# Mutating an antibody Fv against a Microvirga DUF6894 protein

The surface covered by the binder had two parts. One was a helical face, where acidic side chains lay among hydrophobic ones, and the other was a neighbouring patch of strands and loops. Both belonged to a DUF6894 domain-containing protein from Microvirga, and the binder was an antibody Fv.

Target sequence: MPRLFFHVRFDHHSRSRDELGLDFPDVETACAEAVRAAKDLRDEFVAQGQNLRDYVIEVENVSGELVFRLPFSELFDA

Starting Fv: VH: EVQLQQSGPVLVKPGASVKISCKASGYLFTLLFMHWVRQSNGKSLEWIGRIFPNNGKTSYKHNFKDKASLTVDKSSSTAYMELHSLTSEDSAVYYCARGLLMYWGQGTTLTVSS VL: QAVVTQESALTTSPGETVTLTCRSSTGAVADNYVANWVQEKPDHLFTGLIAGTSKRVPGVPARFSGSLIGDKAALTITGAQTEDEAIYFCALSGKDVDVFGGGTKLTVL

Predicted complex (target, then binder):
Amino acid sequence: MPRLFFHVRFDHHSRSRDELGLDFPDVETACAEAVRAAKDLRDEFVAQGQNLRDYVIEVENVSGELVFRLPFSELFDA
Amino acid sequence: EVQLQQSGPVLVKPGASVKISCKASGYLFTLLFMHWVRQSNGKSLEWIGRIFPNNGKTSYKHNFKDKASLTVDKSSSTAYMELHSLTSEDSAVYYCARGLLMYWGQGTTLTVSS
Amino acid sequence: QAVVTQESALTTSPGETVTLTCRSSTGAVADNYVANWVQEKPDHLFTGLIAGTSKRVPGVPARFSGSLIGDKAALTITGAQTEDEAIYFCALSGKDVDVFGGGTKLTVL
Repeated sequence: MPRLFFHVRFDHHSRSRDELGLDFPDVETACAEAVRAAKDLRDEFVAQGQNLRDYVIEVENVSGELVFRLPFSELFDA
Repeated sequence: EVQLQQSGPVLVKPGASVKISCKASGYLFTLLFMHWVRQSNGKSLEWIGRIFPNNGKTSYKHNFKDKASLTVDKSSSTAYMELHSLTSEDSAVYYCARGLLMYWGQGTTLTVSS
Repeated sequence: QAVVTQESALTTSPGETVTLTCRSSTGAVADNYVANWVQEKPDHLFTGLIAGTSKRVPGVPARFSGSLIGDKAALTITGAQTEDEAIYFCALSGKDVDVFGGGTKLTVL
């Protein structure tokens, strides 16, 4: 089961690191969970009057390789 | 599965401070707000505040701004609430709840008694 | 500061449809808030039902639905069951603060 790390990038200069990570059956399952979490976070920030269009979730494996990238802008155009 | 495990019940004297913990598992801790809520004597719920674990930014209900301090430890996926200058009116059950109040901890009973 | 108002009590019967409402003193819920619905059962068991006004929490029975009706948020139970007897809280999430209603005690006879 790959362990994956879900970092949040606010801009080119700053990223909040997920230091613990989570184990998933595969990368596809992890990406689906990242999408769900991002939609829930979107709803909270919208309630707060904030816009997350420039935020990105970056998913890395234990080797630090980027395996999935989810720009929040993709959630607002659906 | 999502779990929020809170620290055990606390009995303290008036004027004390306490720190309640909420250990999160089964979800992406840094991506969702953590809320704190209390229920006194089986009454309605009071929202205390929230913290975004990603950056530590907090918001508090006005009447709790000087009463509560919210923090997180991202490396252990644990949220904390410190309550200050306790009085008997602060005796309640305190809950952590994950974003949009979807998942709740089991509660921490605080009793402030002389 | 907003006051969130819910019915104090409602009574229904098994199989009936019941709607609980949630109103803000500061204006229409649709314009200002995201509504969340939480169920309290005995021994302080809190379970989220509806988040984001209409999104059912995973594992919550399909008979629970959330919506907006006029200026209010609404929780509808279509085909109420005896185990739905509980206290239901509305929480309105706004710009700077979340506010709970007083809760609706639902009795299913």

Structures and changes in binding were all computed, and none was measured in the lab. Binder residues carry the prefix H: or L: for the heavy or light chain, target residues have no prefix, and numbering is sequential along each chain. Each trial mutated the best design so far, called the template, and was compared with it.

At the start, H:F33 and H:F52 lay against L41 and F45 on the helical face. Nearby, H:R98 formed a salt bridge with D40, L:K55 paired with D40 and D43, and H:H35 hydrogen-bonded to E44. H:L28, H:L31 and H:N54 reached the strands, while the light chain covered A47 and Q48.

## Trial 1: H:L32→D

In CDR-H1, H:L32 rested against D40. Its mutation to aspartate was predicted to impair binding, and the template was kept. The variant could not be placed reliably on the target, but repulsion between the new carboxylate and D40 was a likely cause.

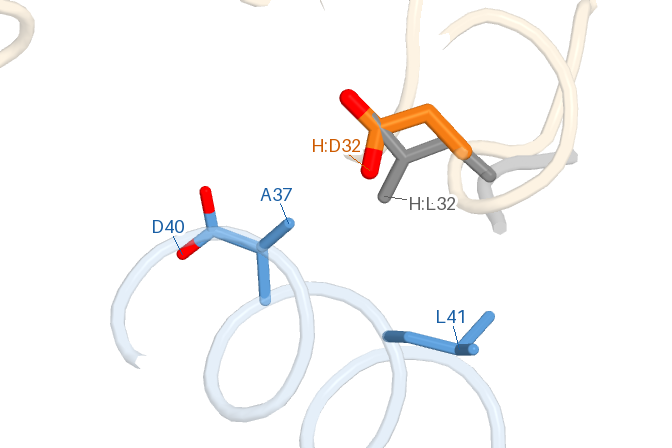
H:L32→D near A37, D40 and L41, with the old side chain in gray, the new one in orange and target residues in blue. In every panel, a dashed line is a polar contact in that particular model; the discussion ignores those that don't recur across predictions.

## Trial 2: H:Y27→L, H:N54→Q and L:V34→E

Before mutation, H:Y27 grazed L22, H:N54 touched V8 and hydrogen-bonded to S16, and L:V34 lay against A47. Replacing them with leucine, glutamine and glutamate gave a large predicted loss. No dependable binding geometry emerged. The longer amide may have fitted poorly against S16, or glutamate may have been ill suited to nonpolar A47, but the effects could not be separated.

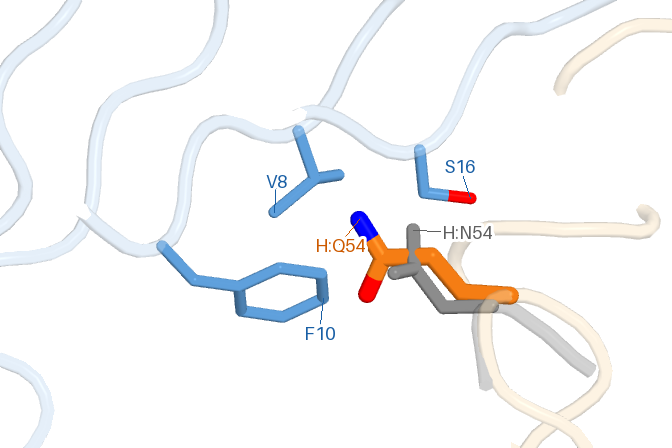
H:N54→Q beside V8, F10 and S16, with the variant laid onto the template's pose.

## Trial 3: H:L32→Y, H:F33→H and H:R50→T

Tyrosine replaced H:L32 beside D40, and threonine replaced H:R50 beside Q48. Histidine replaced H:F33, which touched L41, E44, F45 and Q48. The combination was predicted to be tolerated, with about the same result as the template, and was not adopted.

H:Y32 reached A37 as well as D40, and H:H33 stayed against L41 and F45 while hydrogen-bonding to E44. Neither H:H33 nor H:T50 held on to Q48. Elsewhere, H:N55 met F10 and H:K74 bonded to the backbone of R17. Gains and losses may have cancelled.

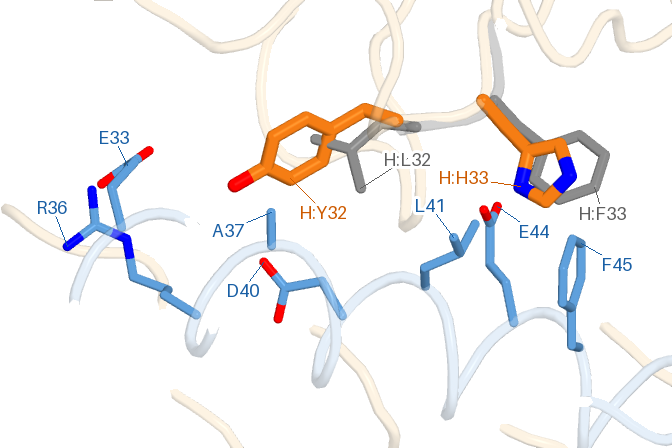
H:F33→H and H:L32→Y among A37, D40, L41, E44 and F45.

## Trial 4: H:F52→P

The ring of H:F52, in CDR-H2, lay on L41 and F45. With proline in its place, the variant scored below the template. Its position on the target was uncertain. Proline offers less hydrophobic surface and constrains the backbone, so it probably covered this patch less well.

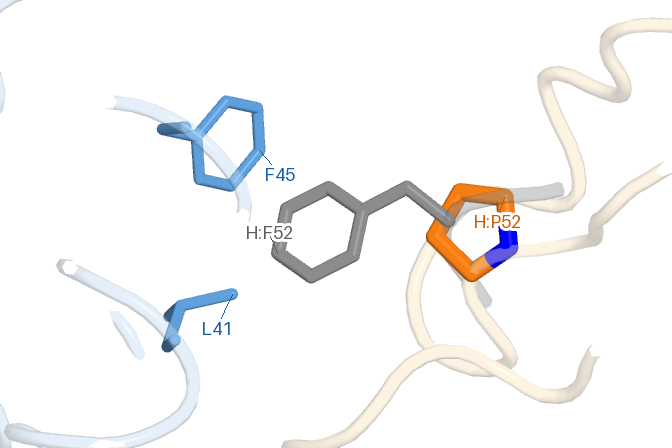
H:F52→P beside L41 and F45.

## Trial 5: H:N54→D and L:S93→A

H:N54, the neighbour of V8 and hydrogen-bond partner of S16, became aspartate, while L:S93, which brushed A47, became alanine. The predicted effect was strongly negative, and no trustworthy complex was obtained. Aspartate keeps the shape of asparagine but trades a hydrogen-bond donor for a charge, which may have been costly beside V8. A contribution from the alanine could not be excluded.

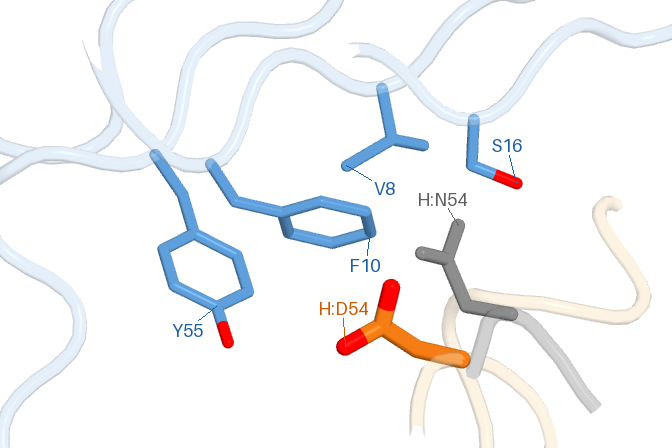
H:N54→D with V8, F10, S16 and Y55.

## Trial 6: L:S93→N and L:G94→S

These CDR-L3 residues made only glancing contact, L:S93 with A47 and L:G94 with A47 and Q48. Mutating them to asparagine and serine was predicted to be highly damaging. The variant had no well-defined placement, and the sparse original contacts did not explain so large an effect.

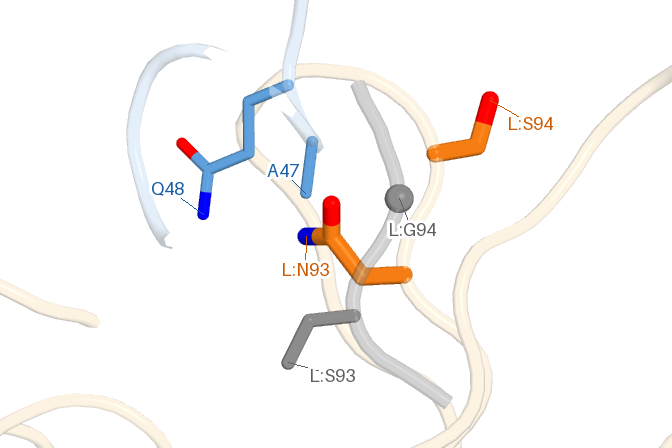
L:S93→N and L:G94→S near A47 and Q48.

## Trial 7: H:Y27→W and H:F52→S

Tryptophan replaced H:Y27 at the edge of L22, and serine replaced H:F52 over L41 and F45. This pair scored far below the template and left the binding geometry unresolved. Either a bulkier ring at H:27 or the missing ring at H:52 could have been responsible.

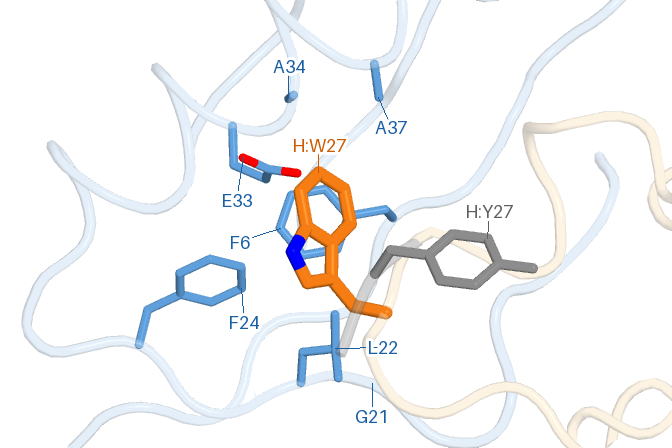
H:Y27→W near F6, L22, F24 and E33, with the variant laid onto the template's pose.

## Trial 8: H:F52→S

Here serine alone replaced the phenylalanine that covered L41 and F45. A large predicted loss followed, again without a reliable complex. This mutation was therefore sufficient to account for trial 7, although the effect of H:Y27→W remained unknown. Together with the proline result, it suggested that this patch needed a large hydrophobic partner.

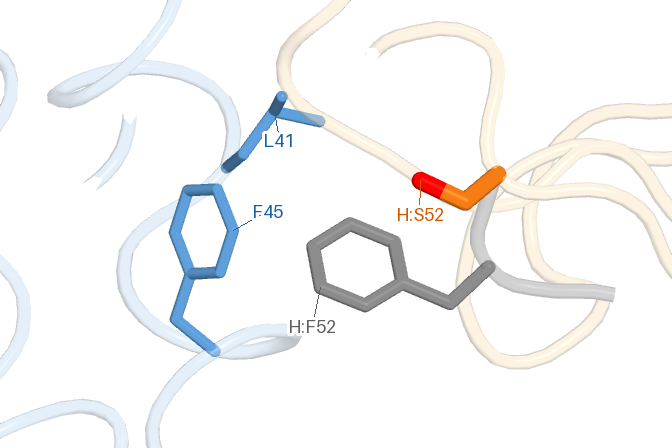
H:F52→S beside L41 and F45.

## Trial 9: H:F33→M, H:H35→R and H:M102→R

Methionine replaced H:F33, which spanned L41, E44, F45 and Q48. Arginines replaced H:H35, a hydrogen-bond partner of E44, and H:M102, which just reached D40. The set was predicted to improve binding and became the template.

H:R35 formed a salt bridge with E44, and H:R102 paired with D40 and D43. H:M33 touched only E44 and F45, and the backbone of H:L100 lost its hydrogen bond to E44. Long, positive side chains plausibly suited the acidic face well enough to outweigh these losses, although no mutation was tested alone.

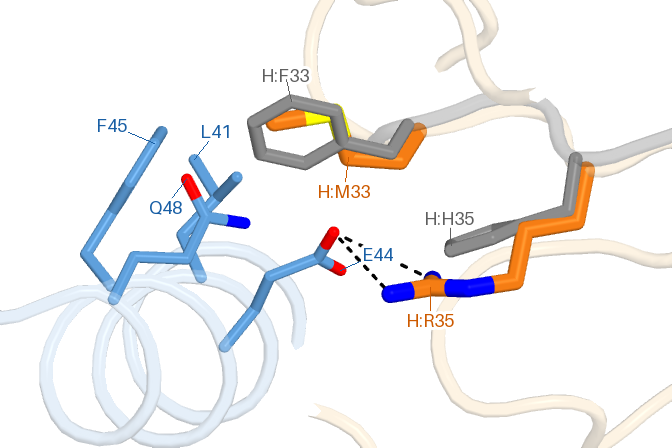
H:F33→M and H:H35→R facing L41, E44, F45 and Q48.

## Trial 10: L:S93→Y

In the new template, L:S93 still skimmed A47. Mutation to tyrosine had a negative predicted effect, so serine stayed. The ring made no more contact than serine had, although H:L32 now touched A37. The contacts offered no clear explanation, but the extra bulk may have disturbed CDR-L3.

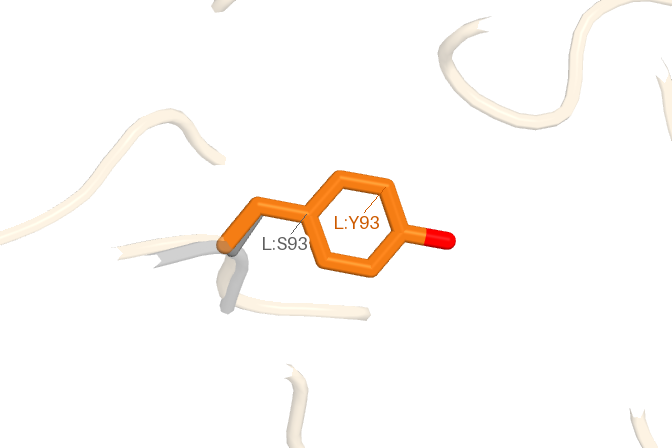
L:S93→Y, with no target residue close enough to be drawn.

## Trial 11: L:G94→H

Histidine replaced L:G94, which lay at the margin of A47 and Q48. Predicted binding was essentially unchanged, and the template was retained. The histidine only grazed A47. L:K95 gained a backbone-to-backbone hydrogen bond with A47 but lost contact with Q48, while H:F52 reached F10. The loop apparently accommodated the ring without net benefit.

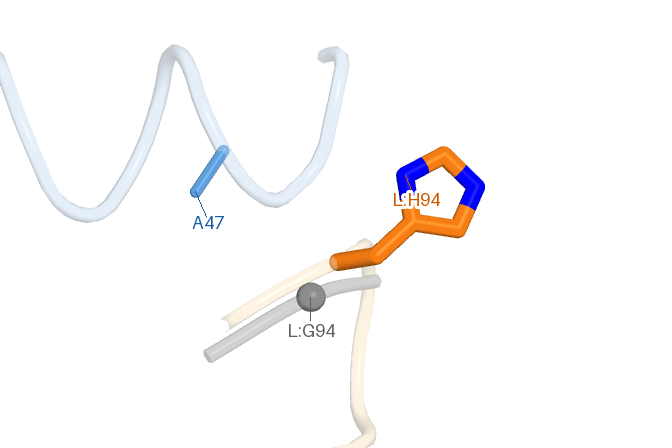
L:G94→H beside A47.

## Trial 12: H:L31→I, H:R50→T and H:G99→A

H:L31 sat among V8, A37 and I57, H:R50 leaned on Q48, and H:G99 lightly touched E44. Their mutation to isoleucine, threonine and alanine was predicted to be damaging. H:I31 no longer reached I57, H:T50 had no stable target contact, and H:A99 added none, although H:L32 gained A37. Reduced packing at H:31 or H:50 was a plausible cause, but H:R50→T had also been part of the tolerated set in trial 3.

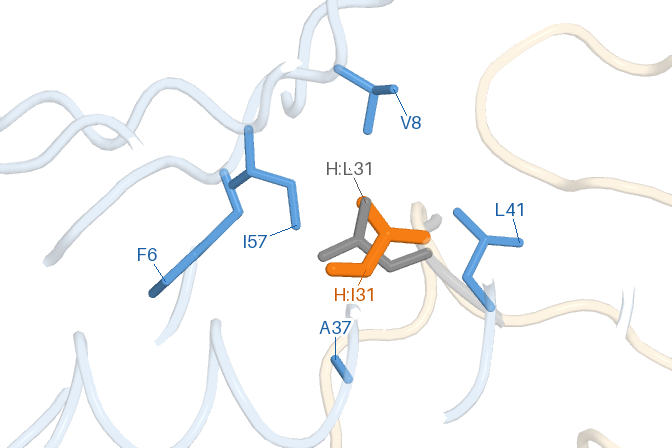
H:L31→I among F6, V8, A37, L41 and I57.

## Trial 13: H:N54→H

In this template, H:N54 touched V8 and F10 and made a backbone hydrogen bond to S16. Mutation to histidine produced a large predicted gain and was carried forward.

H:H54 hydrogen-bonded to S16 and to the backbone of F6, and it lay against V8, S16, R17 and D18. H:L32 also picked up A37. An imidazole combines a flat packing surface with nitrogens that can donate or accept hydrogen bonds, which probably suited this partly polar site. Because the mutation was made alone, the gain could be assigned to it.

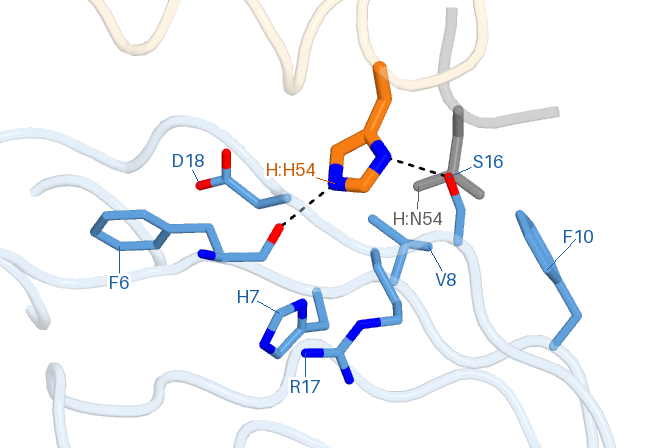
H:N54→H with F6, H7, V8, F10, S16, R17 and D18.

## Trial 14: L:S93→W

Tryptophan was placed at L:93, where serine made only passing contact with A47. The variant scored far below the template. The indole merely brushed E44, A47 and Q48, while H:R102 lost its packing against D40 and its salt bridge to D43, and H:L32 lost L41. New heavy-chain contacts appeared with H7, F10 and I57. The bulky ring may have shifted the Fv at the expense of its hold on the helical face.

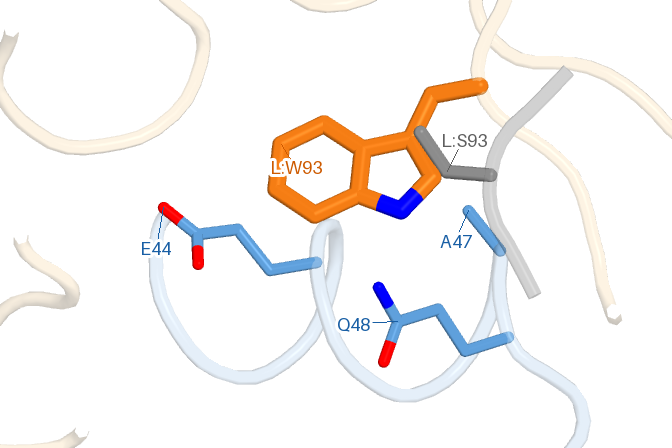
L:S93→W near E44, A47 and Q48.

## Trial 15: L:G94→A

Mutating L:G94 to alanine added a methyl group to a residue in faint contact with A47 and Q48. This was predicted to impair binding. The local contacts stayed the same, but H:L32 lost L41. Since the larger histidine had been tolerated in an earlier template, simple crowding was an unconvincing explanation, and the cause remained unclear.

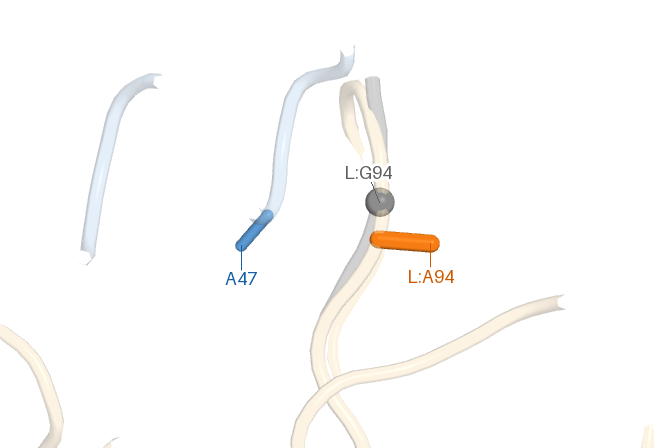
L:G94→A beside A47.

## Trial 16: H:L32→K, H:R98→D and L:K55→F

H:L32 touched A37, D40 and L41, and H:R98 formed a salt bridge with D40. L:K55 paired with D43 and D77, while also lying close to the like charge of R42. Changing them to lysine, aspartate and phenylalanine was predicted to impair binding severely. The new contacts could not be established. Removing salt-bridge partners and setting a carboxylate opposite D40 probably spoiled the charge match, though the share of each mutation was unknown.

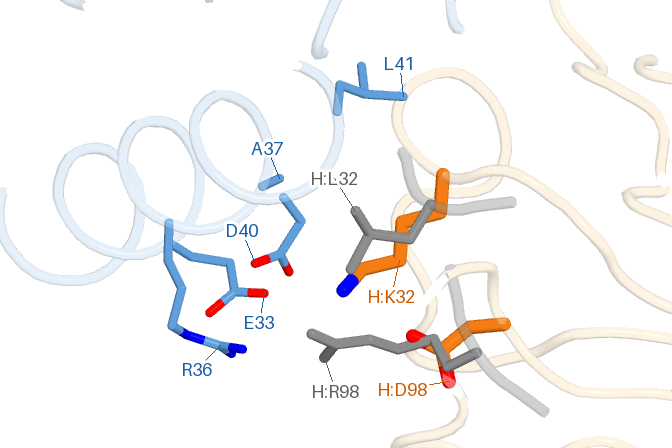
H:L32→K and H:R98→D with E33, R36, A37, D40 and L41.

## Trial 17: H:L32→Q and H:M33→F

Glutamine replaced H:L32 against A37, D40 and L41, and H:M33, which by now touched only E44, reverted to phenylalanine. The pair was predicted to be advantageous, and the variant became the template.

H:Q32 hydrogen-bonded to the backbone of A37, and H:F33 again spanned L41, E44, F45 and Q48. H:F52 regained F45, while H:L28 lost F24. The new hydrogen bond, the broader aromatic packing or both may have contributed. The result also suggested that methionine had not been essential to the gain in trial 9.

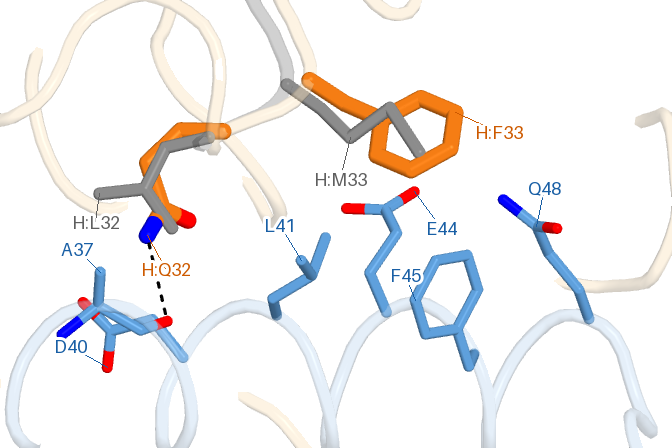
H:M33→F and H:L32→Q facing A37, D40, L41, E44, F45 and Q48.

## Trial 18: L:N32→L

In CDR-L1, L:N32 scarcely reached A47. The leucine variant scored about level with the template and was not taken forward. Leucine made no persistent contact with the target, as might be expected at a peripheral position.

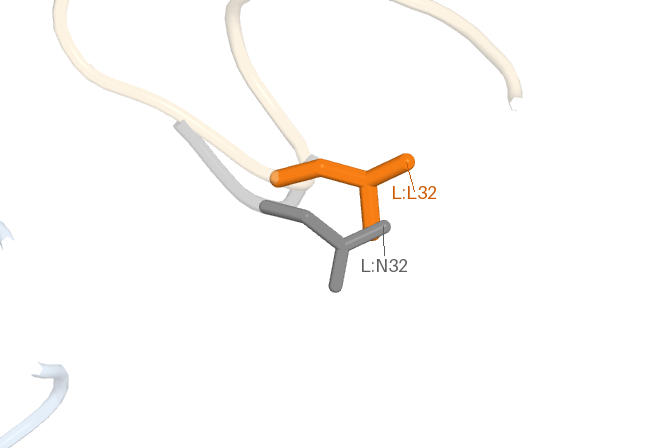
L:N32→L, with no target residue near enough to be shown.

## The resulting design and the target's preferences

The best design came from trial 17. It carried H:L32→Q, H:H35→R, H:N54→H and H:M102→R, scored far above the starting Fv in predicted binding, and had a confidently modelled interface.

Final Fv: VH: EVQLQQSGPVLVKPGASVKISCKASGYLFTLQFMRWVRQSNGKSLEWIGRIFPHNGKTSYKHNFKDKASLTVDKSSSTAYMELHSLTSEDSAVYYCARGLLRYWGQGTTLTVSS VL: QAVVTQESALTTSPGETVTLTCRSSTGAVADNYVANWVQEKPDHLFTGLIAGTSKRVPGVPARFSGSLIGDKAALTITGAQTEDEAIYFCALSGKDVDVFGGGTKLTVL

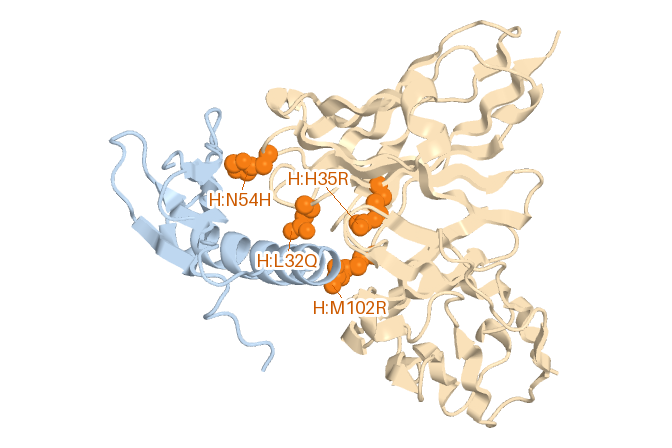
The whole final complex, with the target in pale blue, the binder in pale orange and side chains that differ from the start as orange spheres.

The predictions favoured positive side chains opposite the acidic helical face: H:R35 at E44, H:R98 at D40, H:R102 at D40 and D43, and L:K55 at D43 and D77. Beside these charges, they favoured aromatic cover for L41 and F45, supplied by H:F33 and, on more direct evidence, H:F52. At the strands, the clearest preference was for histidine at H:54, where it could both pack and form hydrogen bonds. H:L28 and H:L31 supplied nonpolar contact around F6, and H:Q32 offered a neutral donor to the backbone of A37.

The predictions argued against aspartate facing D40, against proline or serine at H:52, and against the combination that removed the positive charges at H:98 and L:55. Glutamine and aspartate at H:54 were also suspect, although each was tested only alongside other mutations. At the light-chain rim near A47 and Q48, no mutation brought a predicted gain. Large aromatic rings at L:93 and alanine at L:94 were disfavoured, leaving the original serine and glycine as the best-supported choices.